The target is an AraC family transcriptional regulator from a Calditrichota bacterium.

Target sequence: MENQVDLKRLLQLINDQKNLDTNLNLDEGCTIFAQDQAPLIKVINYFLNYLSVLTDKTMEISLDLLGSSILMSMMAFTNKQDLPALSPNLKAALEVYHASYEVKHEPGQYIQIKITFSK

Starting binder sequence: NEEIQEIIFKLALSVAIEIVEEKIEERGRDKVKAEEIFEVIDEVAEVFKKKYPGYRINKIRIFEEVEEYLN

Modelled complex:
Amino acid sequence: MENQVDLKRLLQLINDQKNLDTNLNLDEGCTIFAQDQAPLIKVINYFLNYLSVLTDKTMEISLDLLGSSILMSMMAFTNKQDLPALSPNLKAALEVYHASYEVKHEPGQYIQIKITFSK
Amino acid sequence: NEEIQEIIFKLALSVAIEIVEEKIEERGRDKVKAEEIFEVIDEVAEVFKKKYPGYRINKIRIFEEVEEYLN
């Protein structure tokens, strides 16, 4: 049995629980279906924790409903030249949700993590 | 409303580009950092939120398109 998961609500709840310094800009209608949302919560927590130790600035989080997909983006400004490795398990964990991620790092400027969910 | 939303986005993007280009003219490309570009976008977004209440200003999308324009 699959459940409807409202990604805007999920991000709001995770953000409130973690009490991180963030600005949220979250689109309506970003809904996915999943049998169990717990692994997704763990992946989102993982990325937020990863970013939070790299920056002392407010993080920017967006959620965008695109025609064929949903884009969740997390941006942190950092002066780090090199980044710690990300877990090798993330790709498989996100594939359960028909999702993939990519990392953009502008050394000394910012890091952006983008999660794309297929509709 | 989606067409109006996109028009507002493009207007905000245009304003952000103009301001960033002025900073680049004054100081050089390498002296205008990504965080400063985002600060410009924050300011533009606040103006547009007041002028067009009810429309979302996607700051990260603006930032991405400003960078694409500059590179």
């Amino acid at each position: 049995m699959e459940n409807q998961v409202d990604l805007k609500r999920l991000l709001q709840l995770i953000n409130d629980q973690k009490n991180l310094d963030t600005n949220l800009n979250l689109d309506e209608g970003c809904t996915i279906f999943a049998q169990d949302q717990a692994p997704l919560i763990k992946v989102i927590n993982y990325f937020l924790n990863y970013l939070s130790v790299l920056t002392d600035k407010t993080m920017e989080i967006s959620l965008d409903l695109l025609g064929s997909s949903i884009l969740m983006s997390m941006m942190a400004f950092t002066n780090k030249q090199d980044l710690p490795a990300l877990s090798p398990n993330l790709k498989a964990a996100l594939e359960v949700y028909h999702a993939s991620y990519e990392v953009k790092h502008e050394p000394g400027q910012y890091i952006q993590i983008k999660i794309t969910f297929s509709k | 409303n989606e067409e109006i939303q996109e028009i507002i986005f493009k207007l905000a993007l245009s304003v952000a580009i103009e301001i960033v280009e002025e900073k680049i003219e004054e100081r050089g490309r390498d002296k205008v950092k990504a965080e400063e570009i985002f600060e410009v976008i924050d300011e533009v977004a606040e103006v547009f939120k007041k002028k067009y209440p009810g429309y979302r200003i996607n700051k990260i999308r603006i930032f991405e398109e400003v960078e694409e324009y500059l590179n």

All structures and binding changes described here come from computational predictions of each variant's interface, not from measurements.

The first mutant, A34→P/I57→F, has greatly reduced predicted binding. In the starting binder, A34 in helix 2 and the loop residue I57 make backbone hydrogen bonds to target Q109 and N25, respectively. The mutant cannot be placed reliably on the target. Proline lacks an amide hydrogen and phenylalanine may crowd the loop, so either replacement could be responsible.

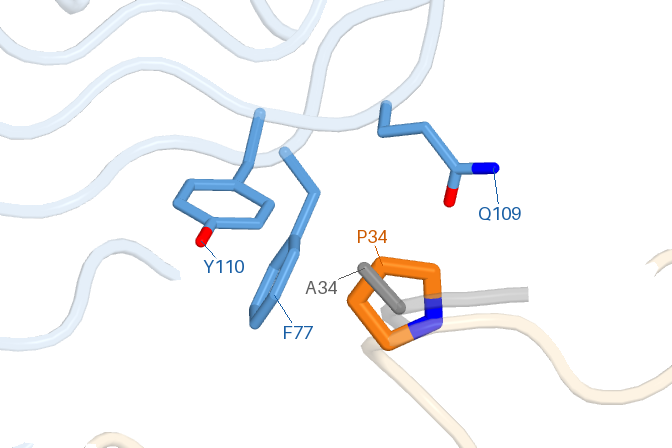
A34→P near target F77, Q109 and Y110, with the old side chain in gray, the new one in orange and target residues in blue. Dashes in these pictures mark polar contacts in a single prediction; the text counts only contacts that most of the models share.

With N58→P, predicted binding is greatly improved. This loop position gives up a hydrogen bond to target D64, and binder K59 loses its salt bridge to target E60. However, binder R56, I60 and R61 gain packing against target L26, S62 and D64, respectively. Proline itself hardly meets the target, so it probably helps by shaping the loop ahead of helix 3. This mutant becomes the best design so far.

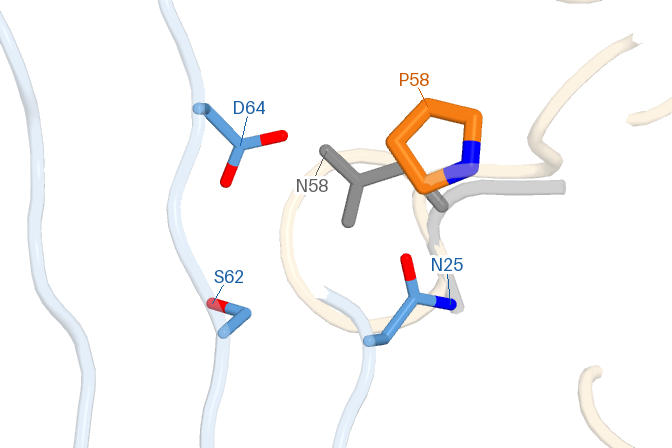
N58→P beside target N25, S62 and D64.

The replacement E64→L, in helix 3, reduces predicted binding. The glutamate forms a hydrogen bond with target Q112 and a salt bridge with target K114, whereas leucine rests against target Y110. Binder E67 also loses its bonds to target K104 and Y110. Added nonpolar contact apparently cannot compensate for this polar network.

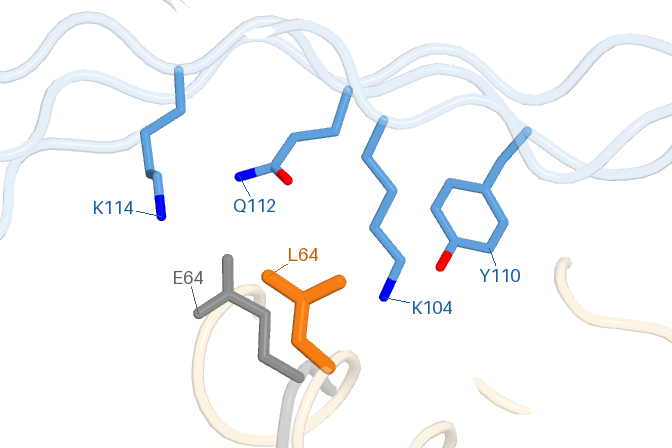
E64→L among target K104, Y110, Q112 and K114.

Predicted binding is essentially unchanged by L13→A. Neither side chain at this helix 1 position makes lasting contact with the target, and leucine is retained.

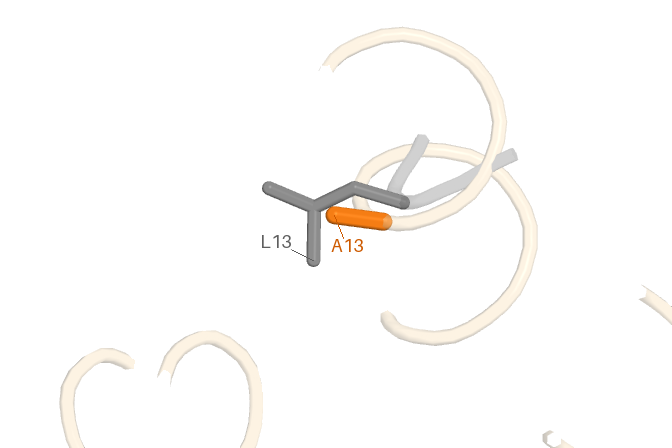
L13→A, with no target residue near enough to show.

The double mutant R56→Q/I57→V shows sharply reduced predicted binding. Binder R56 forms salt bridges with target D27 and D64 and hydrogen bonds to the target backbone at N25 and L63. The shorter, neutral glutamine only grazes this site, and the backbone hydrogen bond from binder position 57 to target N25 also disappears. Losing arginine is the likelier cause, although neither replacement is tested alone.

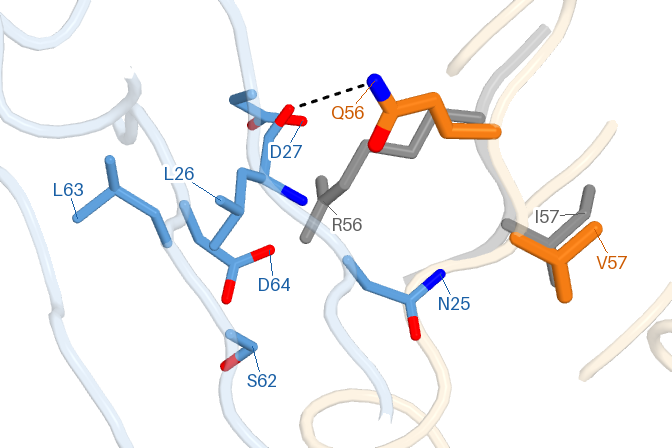
R56→Q/I57→V facing target N25, L26, D27, L63 and D64.

For R56→I/R61→A/E64→Y, predicted binding is greatly reduced. The replacements remove the charged groups of binder R56 and E64, along with the R61 side chain that lies against target D64 and L66. No dependable arrangement of the complex emerges, so the new contacts cannot be examined.

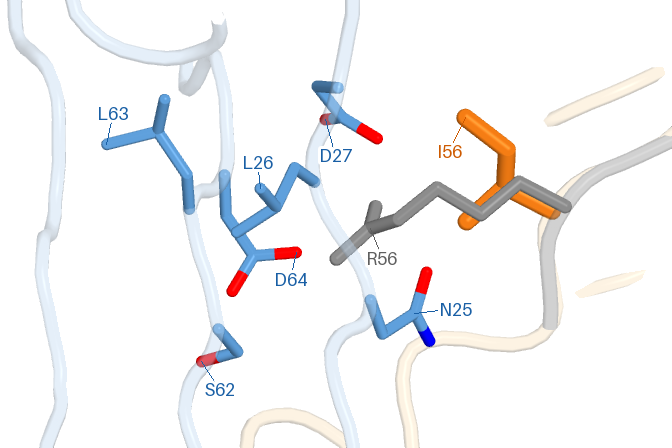
R56→I near target N25, D27, L63 and D64.

Combining Q5→R/S14→A/K33→R improves predicted binding. In helix 1, R5 reaches target D27 to form a salt bridge that glutamine did not make, while position 14 stays out of contact. In the binder loop, R33 exchanges lysine's packing against target Q109 for hydrogen bonds to target N79 and the G108 backbone. Either arginine may account for the gain, which comes despite a lost salt bridge between binder E67 and target K104. All three replacements are carried forward.

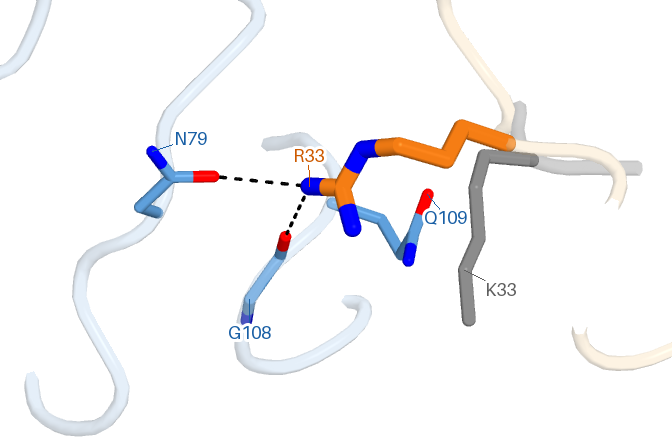
K33→R beside target N79, G108 and Q109.

In helix 2, F38→L reduces predicted binding. Phenylalanine lies across target E60, M75 and F77, whereas leucine no longer reaches M75. Binder I60 and R33 also lose contacts with target S73 and N79, respectively. The broad aromatic ring seems to cover these target strands better than a smaller, branched side chain.

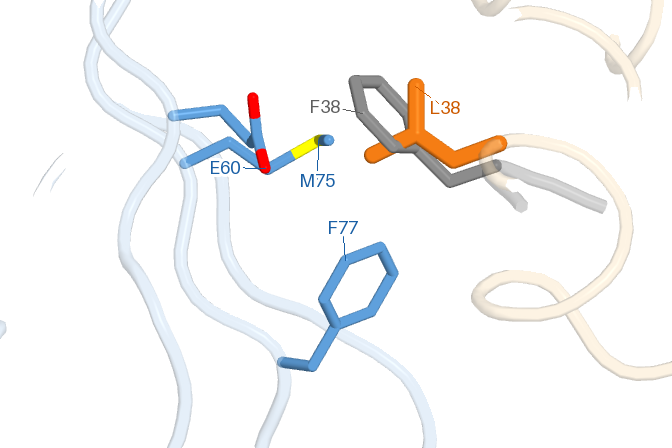
F38→L against target E60, M75 and F77.

Predicted binding is strongly reduced in the mutant R33→D/F63→K. Aspartate makes neither of the hydrogen bonds of R33. In helix 3, F63 sits against target M75 and Y110. Lysine keeps the M75 contact and hydrogen bonds to target Y110 and Q112, but brings a positive charge close to target K104. Repulsion and the loss of the ring may both add to the cost at position 33.

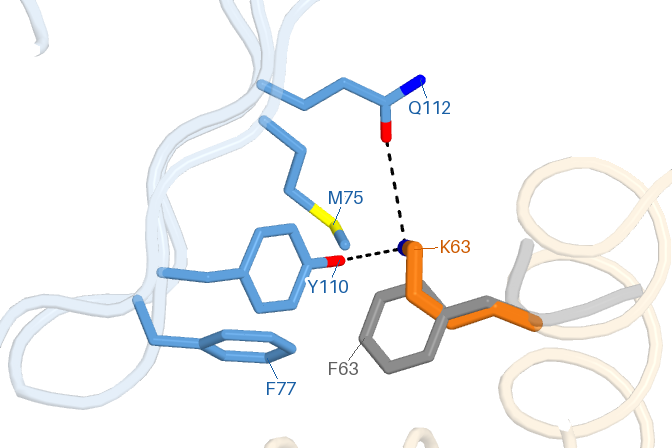
F63→K among target M75, F77, Y110 and Q112.

The mutant R33→K/R61→K/F63→Y has greatly reduced predicted binding. K33 falls back against target Q109 without arginine's hydrogen bonds, and K61 touches target D64 but no longer L66. Y63 keeps the packing partners of phenylalanine, so the contacts reveal no penalty for its hydroxyl. Even chemically conservative replacements can be costly together.

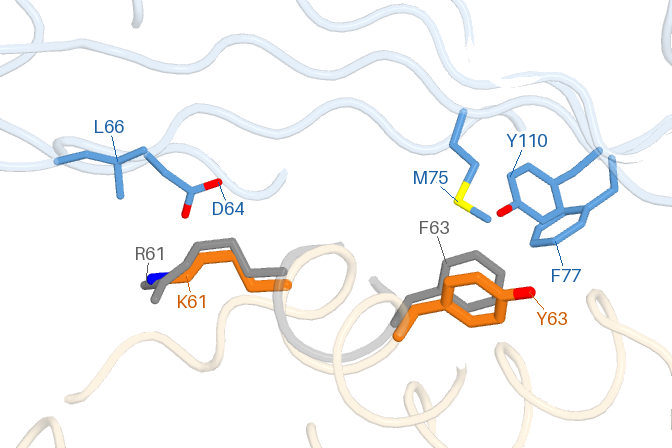
R61→K/F63→Y with target D64, L66, M75, F77 and Y110.

With K59→H, predicted binding is reduced. In the best design so far, this helix 3 lysine only brushes target N25 and E60, and histidine brushes N25 alone. So small a difference in contacts does not explain the result.

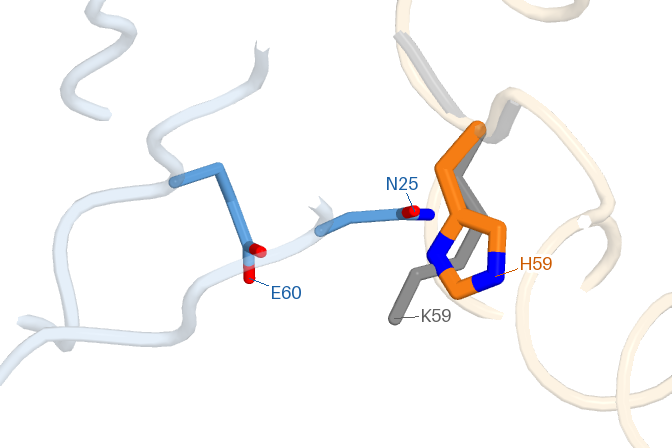
K59→H near target N25 and E60.

The replacements R33→K/A34→V/E35→R together reduce predicted binding. V34 preserves alanine's contacts with target Q109 and Y110, and R35 lies against target K57 and F77 as glutamate does. The clearest loss is the hydrogen bonding of binder R33, although placing arginine beside target K57 may also be unfavorable.

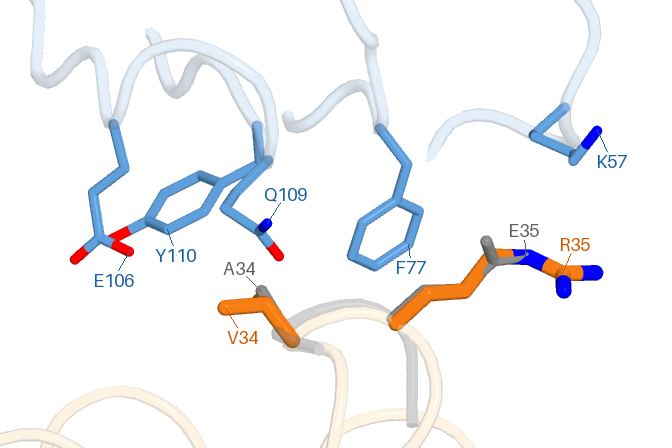
A34→V/E35→R near target K57, F77, Q109 and Y110.

Predicted binding is improved by E3→I/E67→K. Position 3 in helix 1 has no stable target contact before or after. In helix 3, E67 hydrogen bonds to target Y110 but sits close to the similarly charged target E106. Lysine gives up that hydrogen bond and forms a salt bridge with E106, while binder E64 gains one with target K104. Turning repulsion into attraction is the most plausible explanation, though it is not tested separately. Both replacements enter the best design so far.

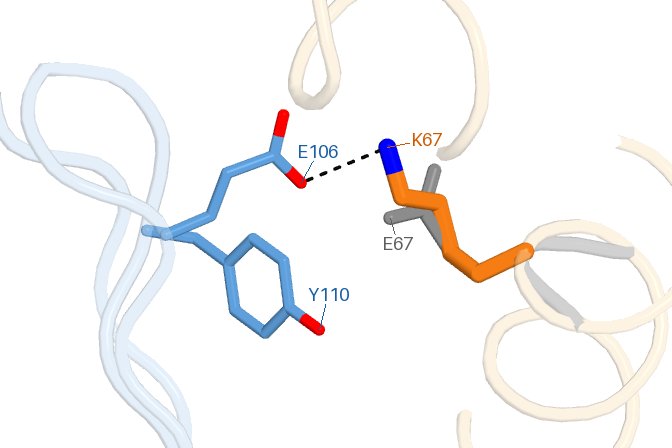
E67→K beside target E106 and Y110.

The mutant R33→E/F38→N shows reduced predicted binding. E33 still touches target Q109 but lacks the hydrogen bonds to target N79 and G108. N38 hydrogen bonds to target E60 and touches F77, yet loses M75, just as leucine does. The new polar bond seems insufficient to offset the combined losses.

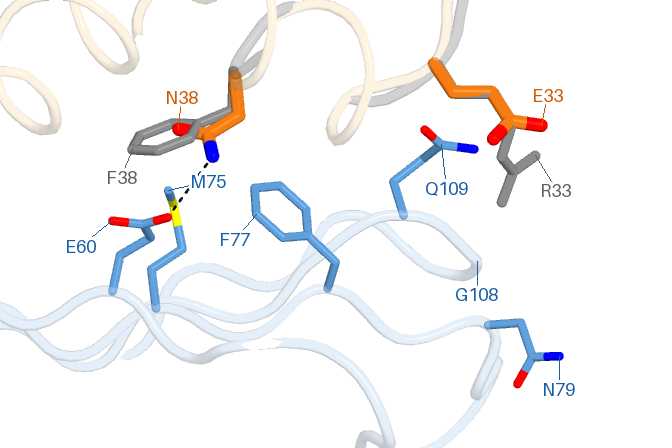
R33→E/F38→N with target E60, M75, F77, N79, G108 and Q109.

Introducing E35→P/I57→D/E64→D greatly reduces predicted binding. Proline gives up most of the packing of binder E35, and position 57 loses its backbone hydrogen bond to target N25. The shorter aspartate at binder position 64 still reaches target Q112 and K114, but not K104. Binder R33 loses its hydrogen bonds as well, suggesting a widespread disturbance that cannot be assigned to one replacement.

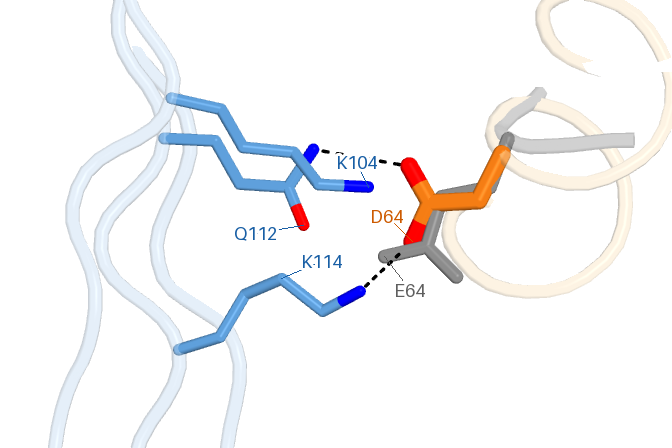
E64→D facing target K104, Q112 and K114.

The replacement I8→V leaves predicted binding about the same. Neither residue engages the target from this site in helix 1, and the change is not kept.

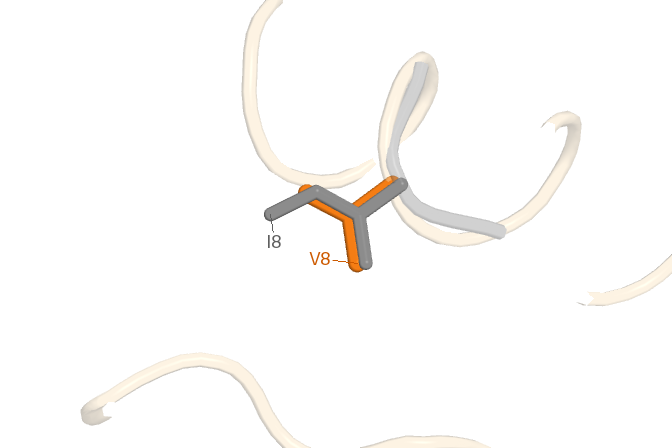
I8→V, with no target residue close enough to draw.

For I41→V, in helix 2, predicted binding is effectively unchanged. Neither side chain has a persistent target contact. Elsewhere, binder E64 loses its salt bridge to target K104, and binder D42 no longer sits near the like charge of target E60. These shifts may be minor or may cancel, and isoleucine stays.

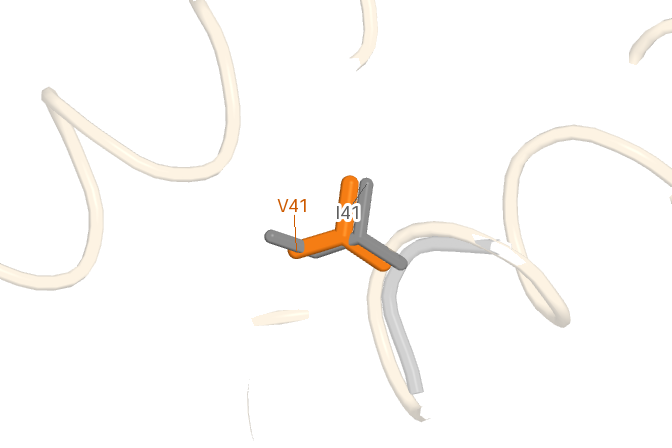
I41→V, with no target residue within drawing range.

Predicted binding is practically unchanged with E43→K/E46→V. These helix 2 positions make no sustained contact with the target in either form, which probably explains why altering their charge matters little. Neither replacement is retained.

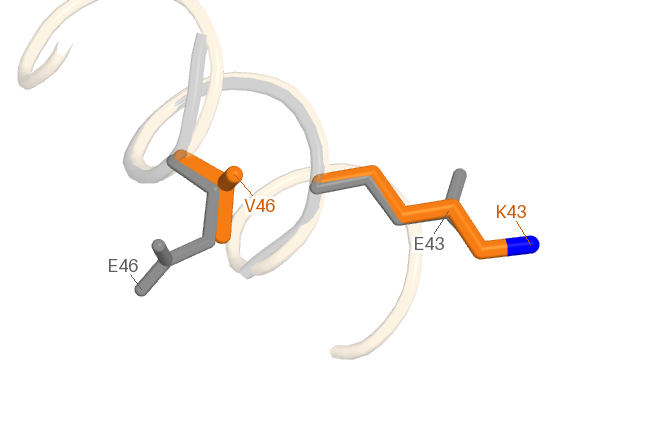
E43→K/E46→V, with no target residue near enough to appear.

The best design overall carries E3→I/Q5→R/S14→A/K33→R/N58→P/E67→K. Its interface is modelled with confidence, and its predicted binding is greatly improved over that of the starting binder.

Final binder sequence: NEIIREIIFKLALAVAIEIVEEKIEERGRDKVRAEEIFEVIDEVAEVFKKKYPGYRIPKIRIFEEVKEYLN

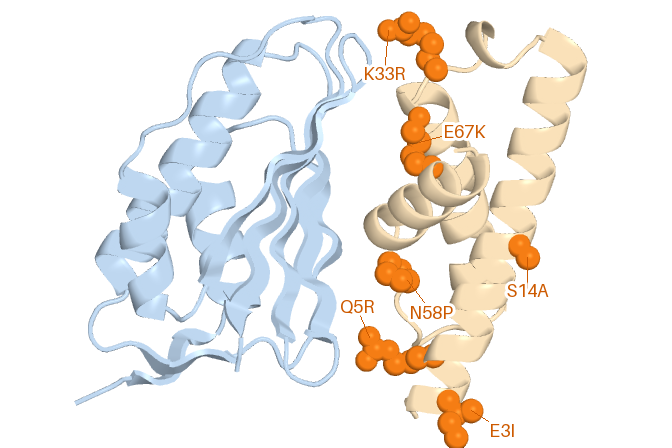
The final complex, with the target in pale blue, the binder in pale orange and side chains that differ from the start as orange spheres.

The predictions favor a binder with a nonpolar center laid across the target's strands. Binder F38, I60 and F63 gather around target M75, with the two rings extending to target F77 and Y110, respectively. Around them, long side chains match the target's polar groups: R5 and R56 meet target D27, R56 and R61 meet target D64, and R33 bonds to target N79 and G108. Binder position 64 is best served by glutamate, facing target K104, Q112 and K114, whereas position 67 appears to suit lysine, facing target E106. Proline at binder position 58 gives the clearest single gain, and the favored designs keep K59 and the backbone hydrogen bonds of A34 and I57.

The predictions argue against shrinking F38 or making E64 nonpolar. Less directly, through combined mutants, they also disfavor replacing the interface arginines, putting a positive charge at binder position 63, or placing proline at position 34 or 35. The replacements tried at binder positions 8, 13, 41, 43 and 46, which lack stable target contacts, are tolerated but offer no predicted advantage.